An isoleucine on a helix near the target's N-terminus is the landmark of this site, with two helices of an 86-residue minibinder meeting around it. The target is the bacterial UPF0434 protein COR54_18745. Every structure and outcome here is a prediction, and none rests on measured binding.

Target sequence: MTIDAELLKILACPESKKPLAYFREEGFLFCPDSRLKYPVKDGVPVLIVEEAERLDEASASTLEKRARESGLL

Starting binder: SEEEIIERMEKFFEAFLETKAAQGADVETLKKMAKFMEKFLEDEGRKPEVALKLLKIYREAAKKKGLLSRELEEFLDKMEEKFKNQ

In silico complex, binder last:
């Protein structure tokens, strides 16, 4: 399943309430504010903080830069 | 499997609705999620029975979080009727 732009507009990070960047090929949604990566499993976003990967500052900054360069933010 | 998809969608609905309850989402946003579920199941070729189960799960979750307005309930009723005729 592809998460389209309409769905992305209504999704938000459950911790920060901010928008998410969708890394489609890598299969996750990223919140720069909380530094959380949420997996997409079988086409379904897993928007559960306890199941998310929390990135350190350096990794989150790198990923945010990638998101901006790719037009995902 | 069908059970795995239902469980995954249930958890997704719970997380989505919890966040929207905190944000004060409008009814149009809640309708969009129901339409997304419909499209996802159609794209997967799932039976109408799966759609009916997920609509009931979504309705109950919305009710528990105080998001089941009359307008949303009528919208979900129409969607449920559609799947019962398939």
């Amino acid at each position: 399943m592809t998460i389209d732009a309409e769905l992305l507009k209504i999704l938000a990070c459950p911790e920060s309430k901010k928008p998410l960047a969708y890394f489609r090929e890598e299969g996750f949604l990223f919140c720069p504010d909380s530094r959380l990566k949420y997996p997409v499993k079988d086409g379904v976003p897993v928007l559960i903080v306890e199941e998310a990967e929390r990135l350190d500052e350096a990794s989150a900054s790198t990923l945010e830069k990638r998101a901006r360069e790719s037009g995902l933010l | 499997s069908e059970e795995e998809i239902i469980e995954r969608m249930e958890k997704f609905f719970e997380a989505f609705l919890e966040t929207k309850a905190a944000q004060g989402a409008d009814v149009e946003t809640l309708k969009k999620m129901a339409k997304f579920m419909e499209k996802f199941l159609e794209d997967e070729g799932r039976k109408p029975e799966v759609a009916l189960k997920l609509l009931k799960i979504y309705r109950e979750a919305a009710k528990k979080k105080g998001l089941l307005s009359r307008e949303l309930e009528e919208f979900l009723d129409k969607m449920e009727e559609k799947f019962k005729n398939q």

That isoleucine is target Ile10. Beside it, target Leu7, Leu11, Val44, Pro45 and Leu47 form a nonpolar surface, bordered by the charged loop residues Lys17, Lys41 and Asp42. Binder helix 1 runs across this surface, while helix 2 reaches toward the target's N-terminus. Each step makes one or more swaps in the incumbent, the best binder so far, and is judged against it.

## Step 1: A larger ring in helix 2

Phe36→Trp replaces a ring that rests against target Met1 and Leu7. The variant comes out ahead in the prediction and becomes the incumbent. Trp36 gives up Met1, keeps Leu7 and hydrogen-bonds to the backbone of target Thr2, while binder Met33 now reaches Leu7 too. The indole probably helps by combining a nonpolar face with a donor that phenylalanine lacks.

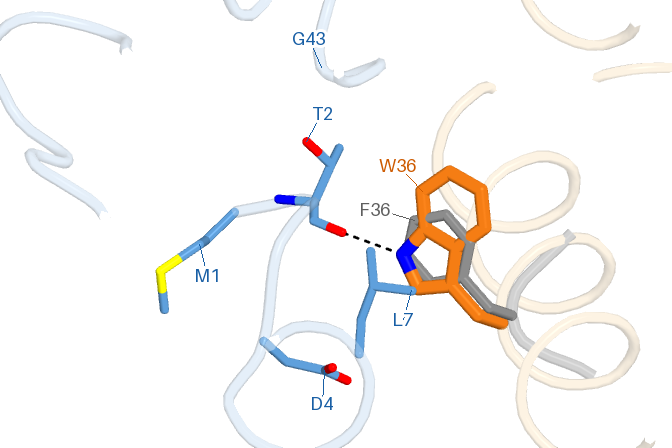
Phe36→Trp near target Met1, Thr2 and Leu7, with the old side chain gray, the new one orange and target residues blue. The close-ups each come from a single predicted structure, whose polar contacts are dashed; some don't hold up in repeat predictions, and the text doesn't count them.

## Step 2: Positions 19, 20 and 42

In Thr19→Val + Lys20→Asn + Glu42→Pro, the threonine lies against target Lys17, the lysine hydrogen-bonds to the target Ile10 backbone, and the glutamate has no regular partner. Together they score far below the incumbent. Val19 meets target Pro14 instead, while neither Asn20 nor Pro42 holds a contact. The lost bond and a proline within helix 2 are both plausible causes, since proline lacks the backbone NH that a helix uses.

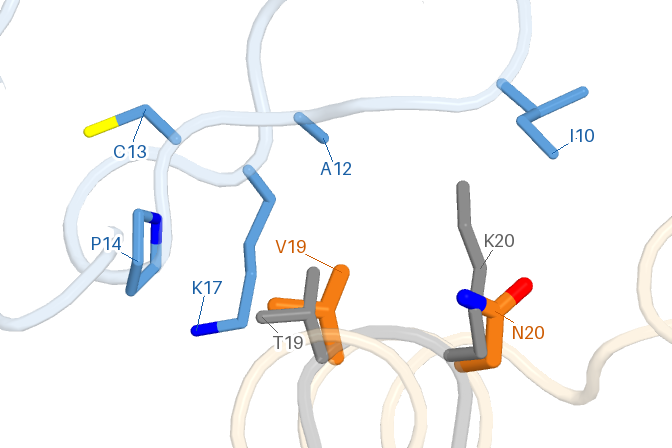
Thr19→Val + Lys20→Asn beside target Ile10, Pro14 and Lys17.

## Step 3: A ring at position 5

Ile5→Phe enlarges a residue that only grazes target Val44. The score is essentially unchanged, and the incumbent stays. Phe5 grazes Val44 too, so its extra surface apparently goes unused. Elsewhere, binder Arg8 comes close to the like charge of target Lys41.

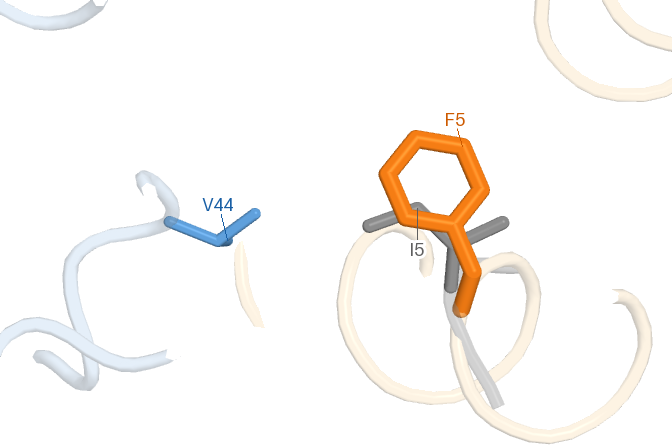
Ile5→Phe next to target Val44.

## Step 4: Two rings and a lysine

Phe16→Met + Lys20→Arg + Phe40→Ala alters the lysine bonded to target Ile10 and two rings: Phe16 covers target Ile10 and Leu11, and Phe40 meets target Thr2, Gly43 and Val44. The set is computed to be strongly unfavorable. Met16 trades Ile10 for target Leu47, and Ala40 touches only target Met1, which binder Glu44 also engages. Because Arg20 keeps the backbone bond, the missing rings are the likelier cause.

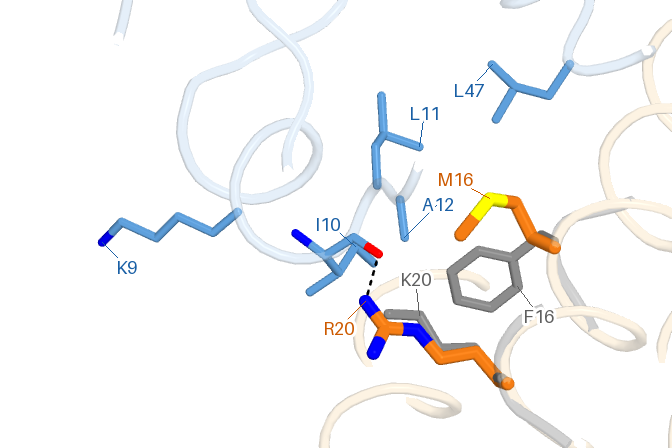
Phe16→Met + Lys20→Arg with target Ile10, Leu11 and Leu47.

## Step 5: Around target Ile10

Lys20→Gln + Thr29→Lys + Trp36→Phe changes two partners of target Ile10 and removes the indole bonded to target Thr2. This design falls far behind in the prediction. Lys29 still lies on Ile10, but Gln20 only brushes it, Phe36 returns to target Met1 and Leu7, and binder Phe16 loses target Leu11. Giving up both backbone hydrogen bonds may explain the drop.

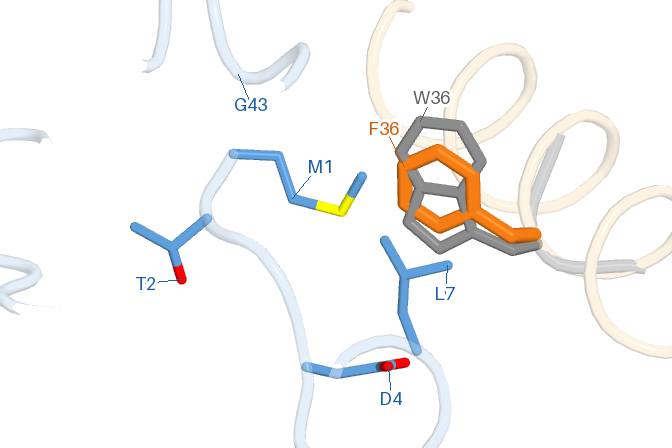
Trp36→Phe among target Met1, Thr2 and Leu7.

## Step 6: Tyrosine at position 9

Met9→Tyr puts a rigid ring where a flexible chain rests on target Val44. By the score, it is far inferior. Tyr9 contacts target Met1 instead, and binder Phe40 loses target Gly43 and Val44. The ring seems to fit this space poorly, disturbing another side chain as well as forfeiting the methionine's contact.

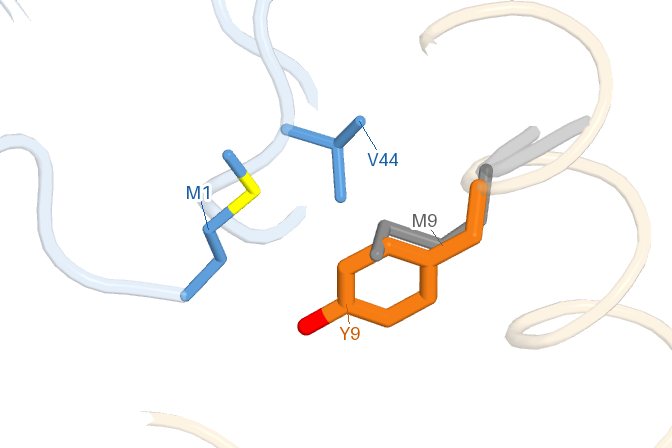
Met9→Tyr with target Met1 and Val44.

## Step 7: Along helix 1

Phe12→Trp + Phe16→Val + Gln23→Glu spans much of the binding face. Phe12 sits among target Leu7, Leu11, Val44 and Pro45, Phe16 covers target Ile10 and Leu11, and Gln23 leans on target Lys17 and bonds to its backbone. The variant scores far below the incumbent. It cannot be placed reliably on the target, so there are no new contacts to interpret. Resizing both rings may spoil the fit.

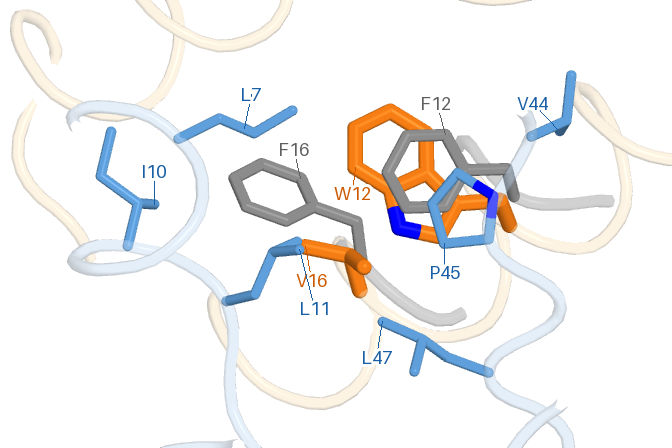
Phe12→Trp + Phe16→Val with target Ile10, Leu11, Val44 and Pro45.

## Step 8: A shorter amide

Gln23→Asn removes one methylene from the side chain that touches target Lys17 and bonds to its backbone. The swap is computed to be unfavorable. Asn23 makes no such bond and hardly reaches the lysine, which suggests that contact at this edge is worth keeping.

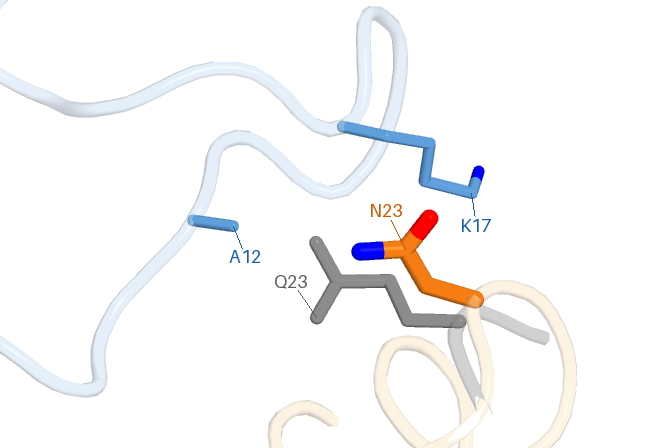
Gln23→Asn near target Ala12 and Lys17.

## Step 9: Polar rings

Phe12→His + Phe16→Tyr + Lys32→Ala changes both rings over target Leu11, plus a lysine that touches target Ile10 and forms a salt bridge with target Glu6. The trio comes out far behind in the prediction, with no dependable model of the complex. Burying polar ring atoms against nonpolar residues could be costly, as could removing the salt bridge, but the effects cannot be separated.

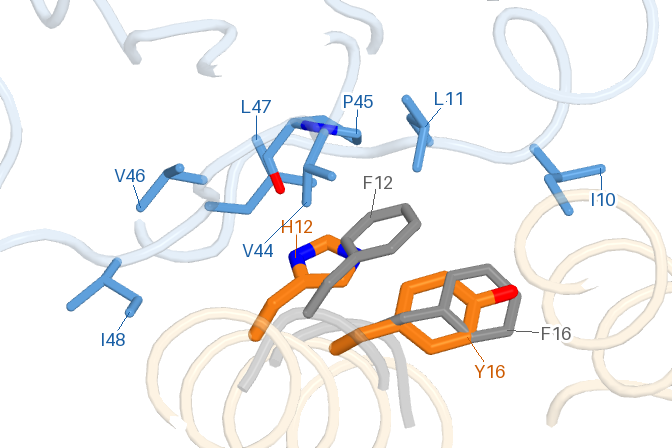
Phe12→His + Phe16→Tyr with target Ile10, Leu11, Val44 and Leu47.

## Step 10: Positions 8, 11 and 12

Next is Arg8→Ile + Lys11→Arg + Phe12→Leu. Arg8 pairs with target Asp42 and lies along target Lys41 and Val44, Lys11 skims target Ile48, and Phe12 occupies the nonpolar center. The result is far inferior by the score. Ile8 loses the salt bridge, though Arg11 gains one with target Glu51. Leu12 touches target Val44, Pro45 and Leu47 but misses Leu7 and Leu11, so incomplete coverage of the center is a likely contributor.

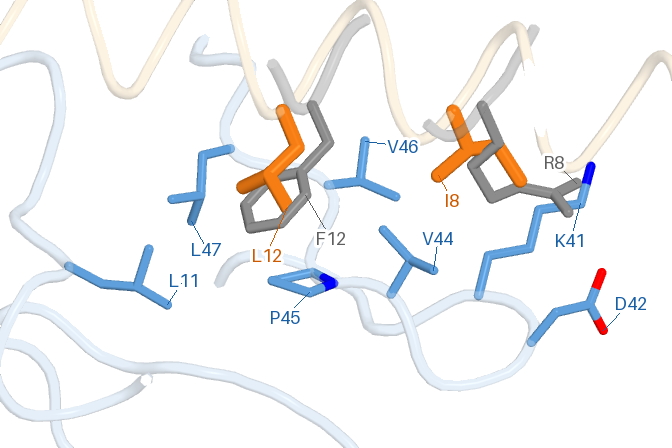
Arg8→Ile + Phe12→Leu near target Leu11, Asp42, Val44 and Pro45.

## Step 11: An acid at position 22

Ala22→Asp adds a negative charge where alanine lightly touches target Lys17. It scores level with the incumbent and is not kept. Asp22 does form a salt bridge with Lys17, but such a pair at the rim may only repay the cost of displacing water from the charges.

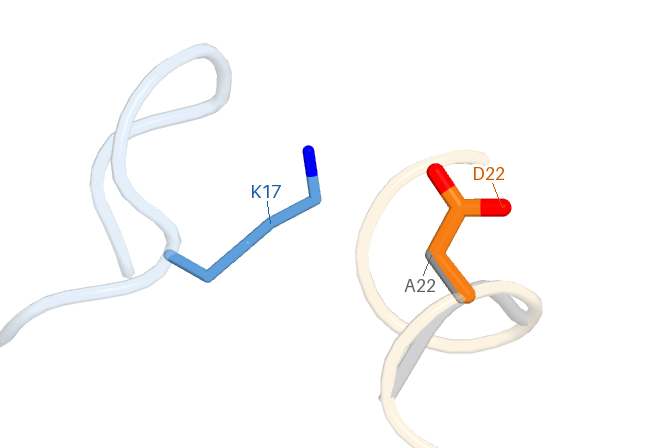
Ala22→Asp beside target Lys17.

## Step 12: Alanine at position 12

Phe12→Ala removes the ring from among target Leu7, Leu11, Val44 and Pro45. This lone swap is computed to be highly unfavorable. Ala12 scarcely reaches Val44 and Pro45, binder Thr19 loses target Lys17, and binder Met33 loses target Ile10. A new salt bridge from binder Lys11 to target Glu51 does not compensate. The ring appears to help seat both helices.

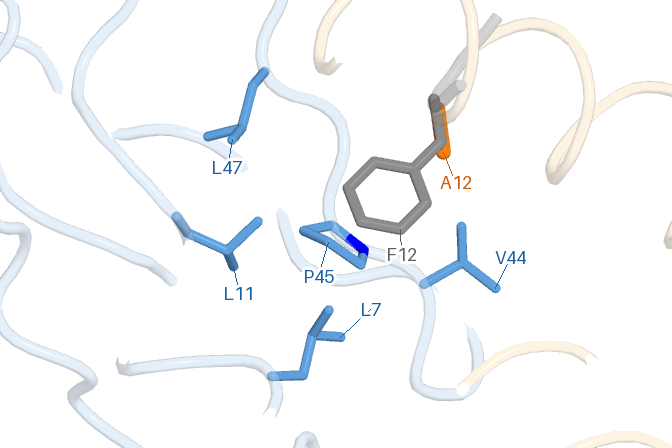
Phe12→Ala amid target Leu7, Leu11, Val44 and Pro45.

## Step 13: Tyrosine at position 19

Thr19→Tyr enlarges a small residue lying against target Lys17. The design scores far below the incumbent, and its placement on the target is uncertain. Crowding against the target's loop is a reasonable guess, though no contacts are available to confirm it.

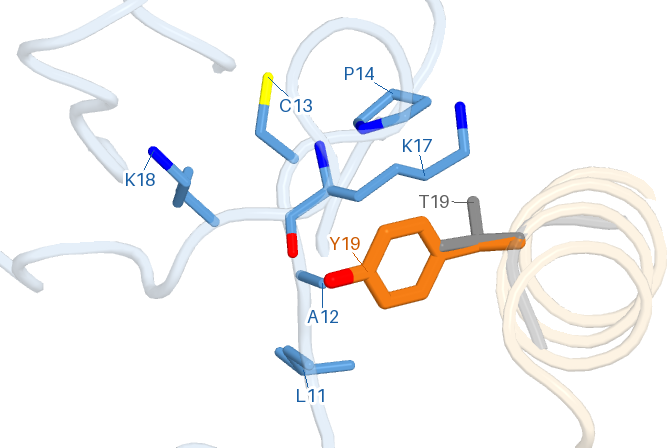
Thr19→Tyr, laid onto the incumbent's pose, near target Ala12, Pro14 and Lys17.

## Step 14: A branched chain at position 12

Phe12→Ile keeps a nonpolar residue at the position facing target Leu7, Leu11, Val44 and Pro45. In the prediction it comes out far behind, and no trustworthy binding arrangement emerges. Hydrophobicity alone seems insufficient here: a short, branched chain probably cannot match the reach and flat shape of the ring.

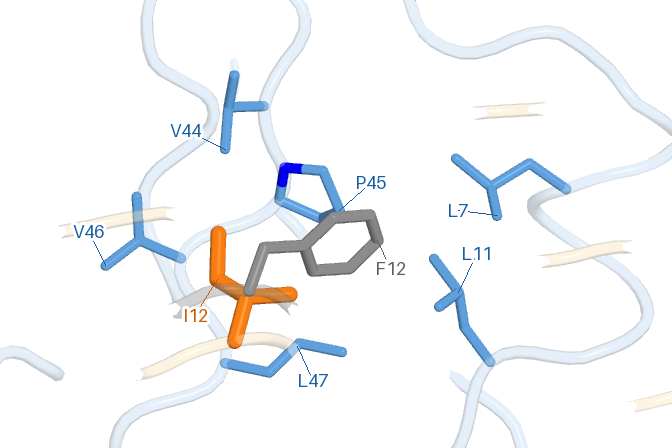
Phe12→Ile with target Leu7, Leu11, Val44 and Pro45.

## Step 15: Positions 14, 20 and 85

Of the residues in Glu14→Lys + Lys20→Arg + Asn85→Ser, only Lys20 engages the target, through the Ile10 backbone. The prediction is about even, so the incumbent stands. Arg20 preserves that bond, while Lys14 and Ser85 stay off the interface. Binder Thr19 gains target Ala12 as binder Phe16 loses target Leu11. Either long, basic donor appears acceptable at position 20.

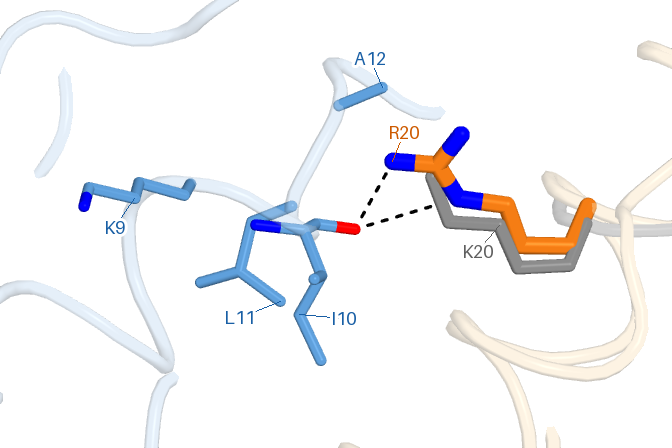
Lys20→Arg alongside target Lys9, Ile10, Leu11 and Ala12.

## Step 16: A neutral residue at position 8

Arg8→Asn removes a salt-bridge partner of target Asp42 that also touches target Lys41 and Val44. The score hardly moves, and the swap is not adopted. Asn8 retains only Val44, and binder Gln23 no longer leans on target Lys17. Perhaps the arginine's attraction to Asp42 is offset by the nearby positive Lys41. This also points toward Phe12→Leu as the larger problem in step 10.

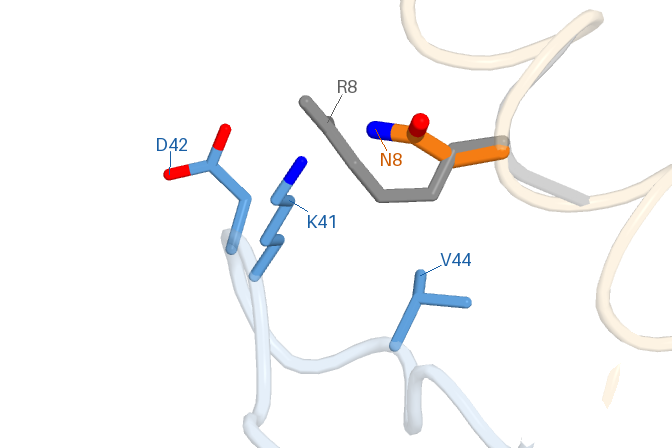
Arg8→Asn facing target Lys41, Asp42 and Val44.

## Step 17: Positions 22, 23 and 36

Ala22→Tyr + Gln23→Asp + Trp36→Ile changes two neighbors of target Lys17 and the indole that meets target Thr2 and Leu7. The combination is inferior by the score. Tyr22 rests on Lys17, but Asp23 and binder Thr19 lose it, and binder Phe16 loses target Leu11. Ile36 keeps only Leu7. The backbone bonds lost at positions 23 and 36 may contribute.

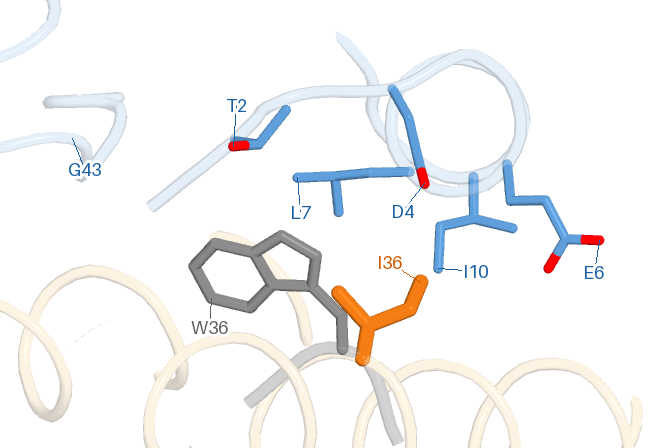
Trp36→Ile near target Thr2, Leu7 and Ile10.

## Step 18: Positions 4, 23 and 85

In Glu4→Arg + Gln23→Leu + Asn85→Ser, only Gln23 starts with a lasting partner, target Lys17. This variant scores above the incumbent and replaces it, carrying all three swaps forward. Arg4 forms a salt bridge with target Asp42, and binder Arg8 now lies against that acid as well as pairing with it. Leu23 loses the backbone bond but stays against Lys17, plausibly along its hydrocarbon stem. Ser85 remains off the interface, so the other two are likelier contributors, though neither is tested alone.

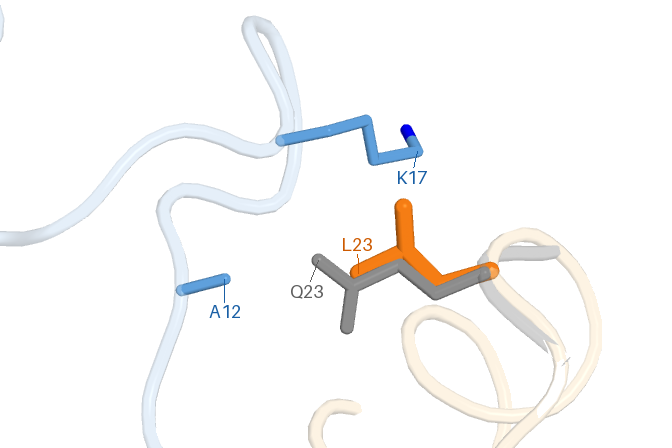
Gln23→Leu beside target Ala12 and Lys17.

## Step 19: Aliphatic chains and a charge reversal

Phe16→Ile + Lys32→Asp + Phe40→Leu replaces the ring on target Ile10 and Leu11, the lysine on Ile10, and the ring on target Gly43 and Val44. It is computed to be very unfavorable. Ile16 keeps only Leu11, Leu40 merely skims the loop, and Asp32 sits near the like charge of target Glu6. Binder Phe12 and Met33 both lose target Leu7. Looser packing and repulsion may share the blame.

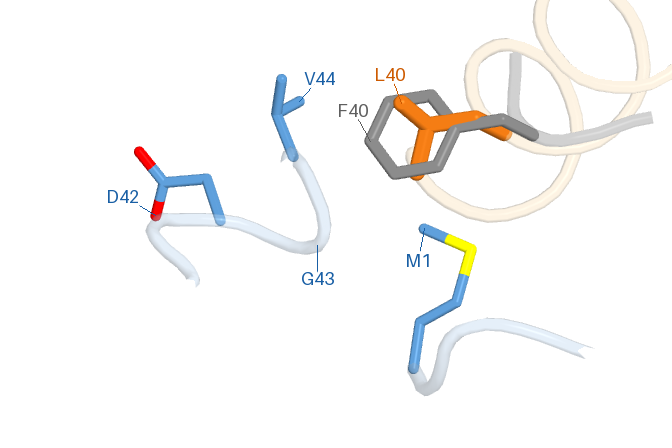
Phe40→Leu with target Asp42, Gly43 and Val44.

## What this target wants

The best design is the incumbent from step 18, with Glu4→Arg + Gln23→Leu + Phe36→Trp + Asn85→Ser. It comes out far ahead of the start in the prediction, and its interface is modelled with confidence.

Final binder: SEERIIERMEKFFEAFLETKAALGADVETLKKMAKWMEKFLEDEGRKPEVALKLLKIYREAAKKKGLLSRELEEFLDKMEEKFKSQ

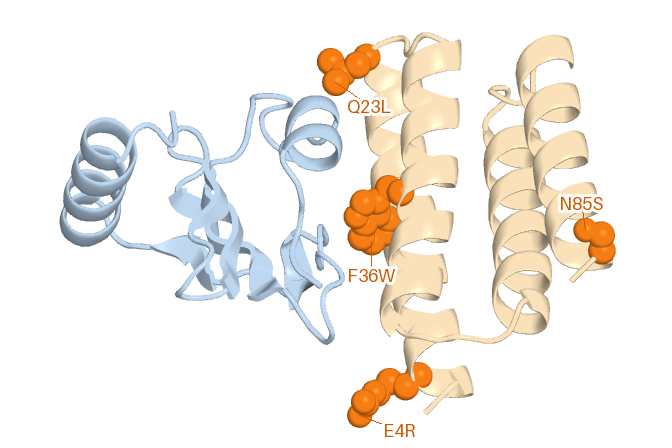
The whole final complex, with the target pale blue, the binder pale orange and side chains that differ from the start as orange spheres.

The predictions favor an aromatic center on the binder. The clearest case is Phe12, spanning target Leu7, Leu11, Val44 and Pro45. Phe16 on target Ile10 and Leu11, and Phe40 on target Gly43 and Val44, also look worth keeping, although they are changed only alongside other swaps. Flexible Met9 is preferred to tyrosine against Val44. Tryptophan is preferred at position 36 over target Leu7, though its bond to target Thr2 is absent from the final model and may not be the whole explanation.

At the rim, the predictions favor lysine or arginine at binder position 20 to reach the target Ile10 backbone, and a residue at 23, such as leucine or glutamine, that stays against target Lys17. Arg4 opposite target Asp42 belongs to a favorable combination, but salt bridges are no guarantee: adding one at position 22 or removing one at 8 changes little.

The predictions argue against replacing Phe12, even with another nonpolar residue, and against tyrosine at binder positions 9 or 19. On the weaker evidence of combined swaps, they also discourage proline within helix 2 and an acid at position 32 facing target Glu6.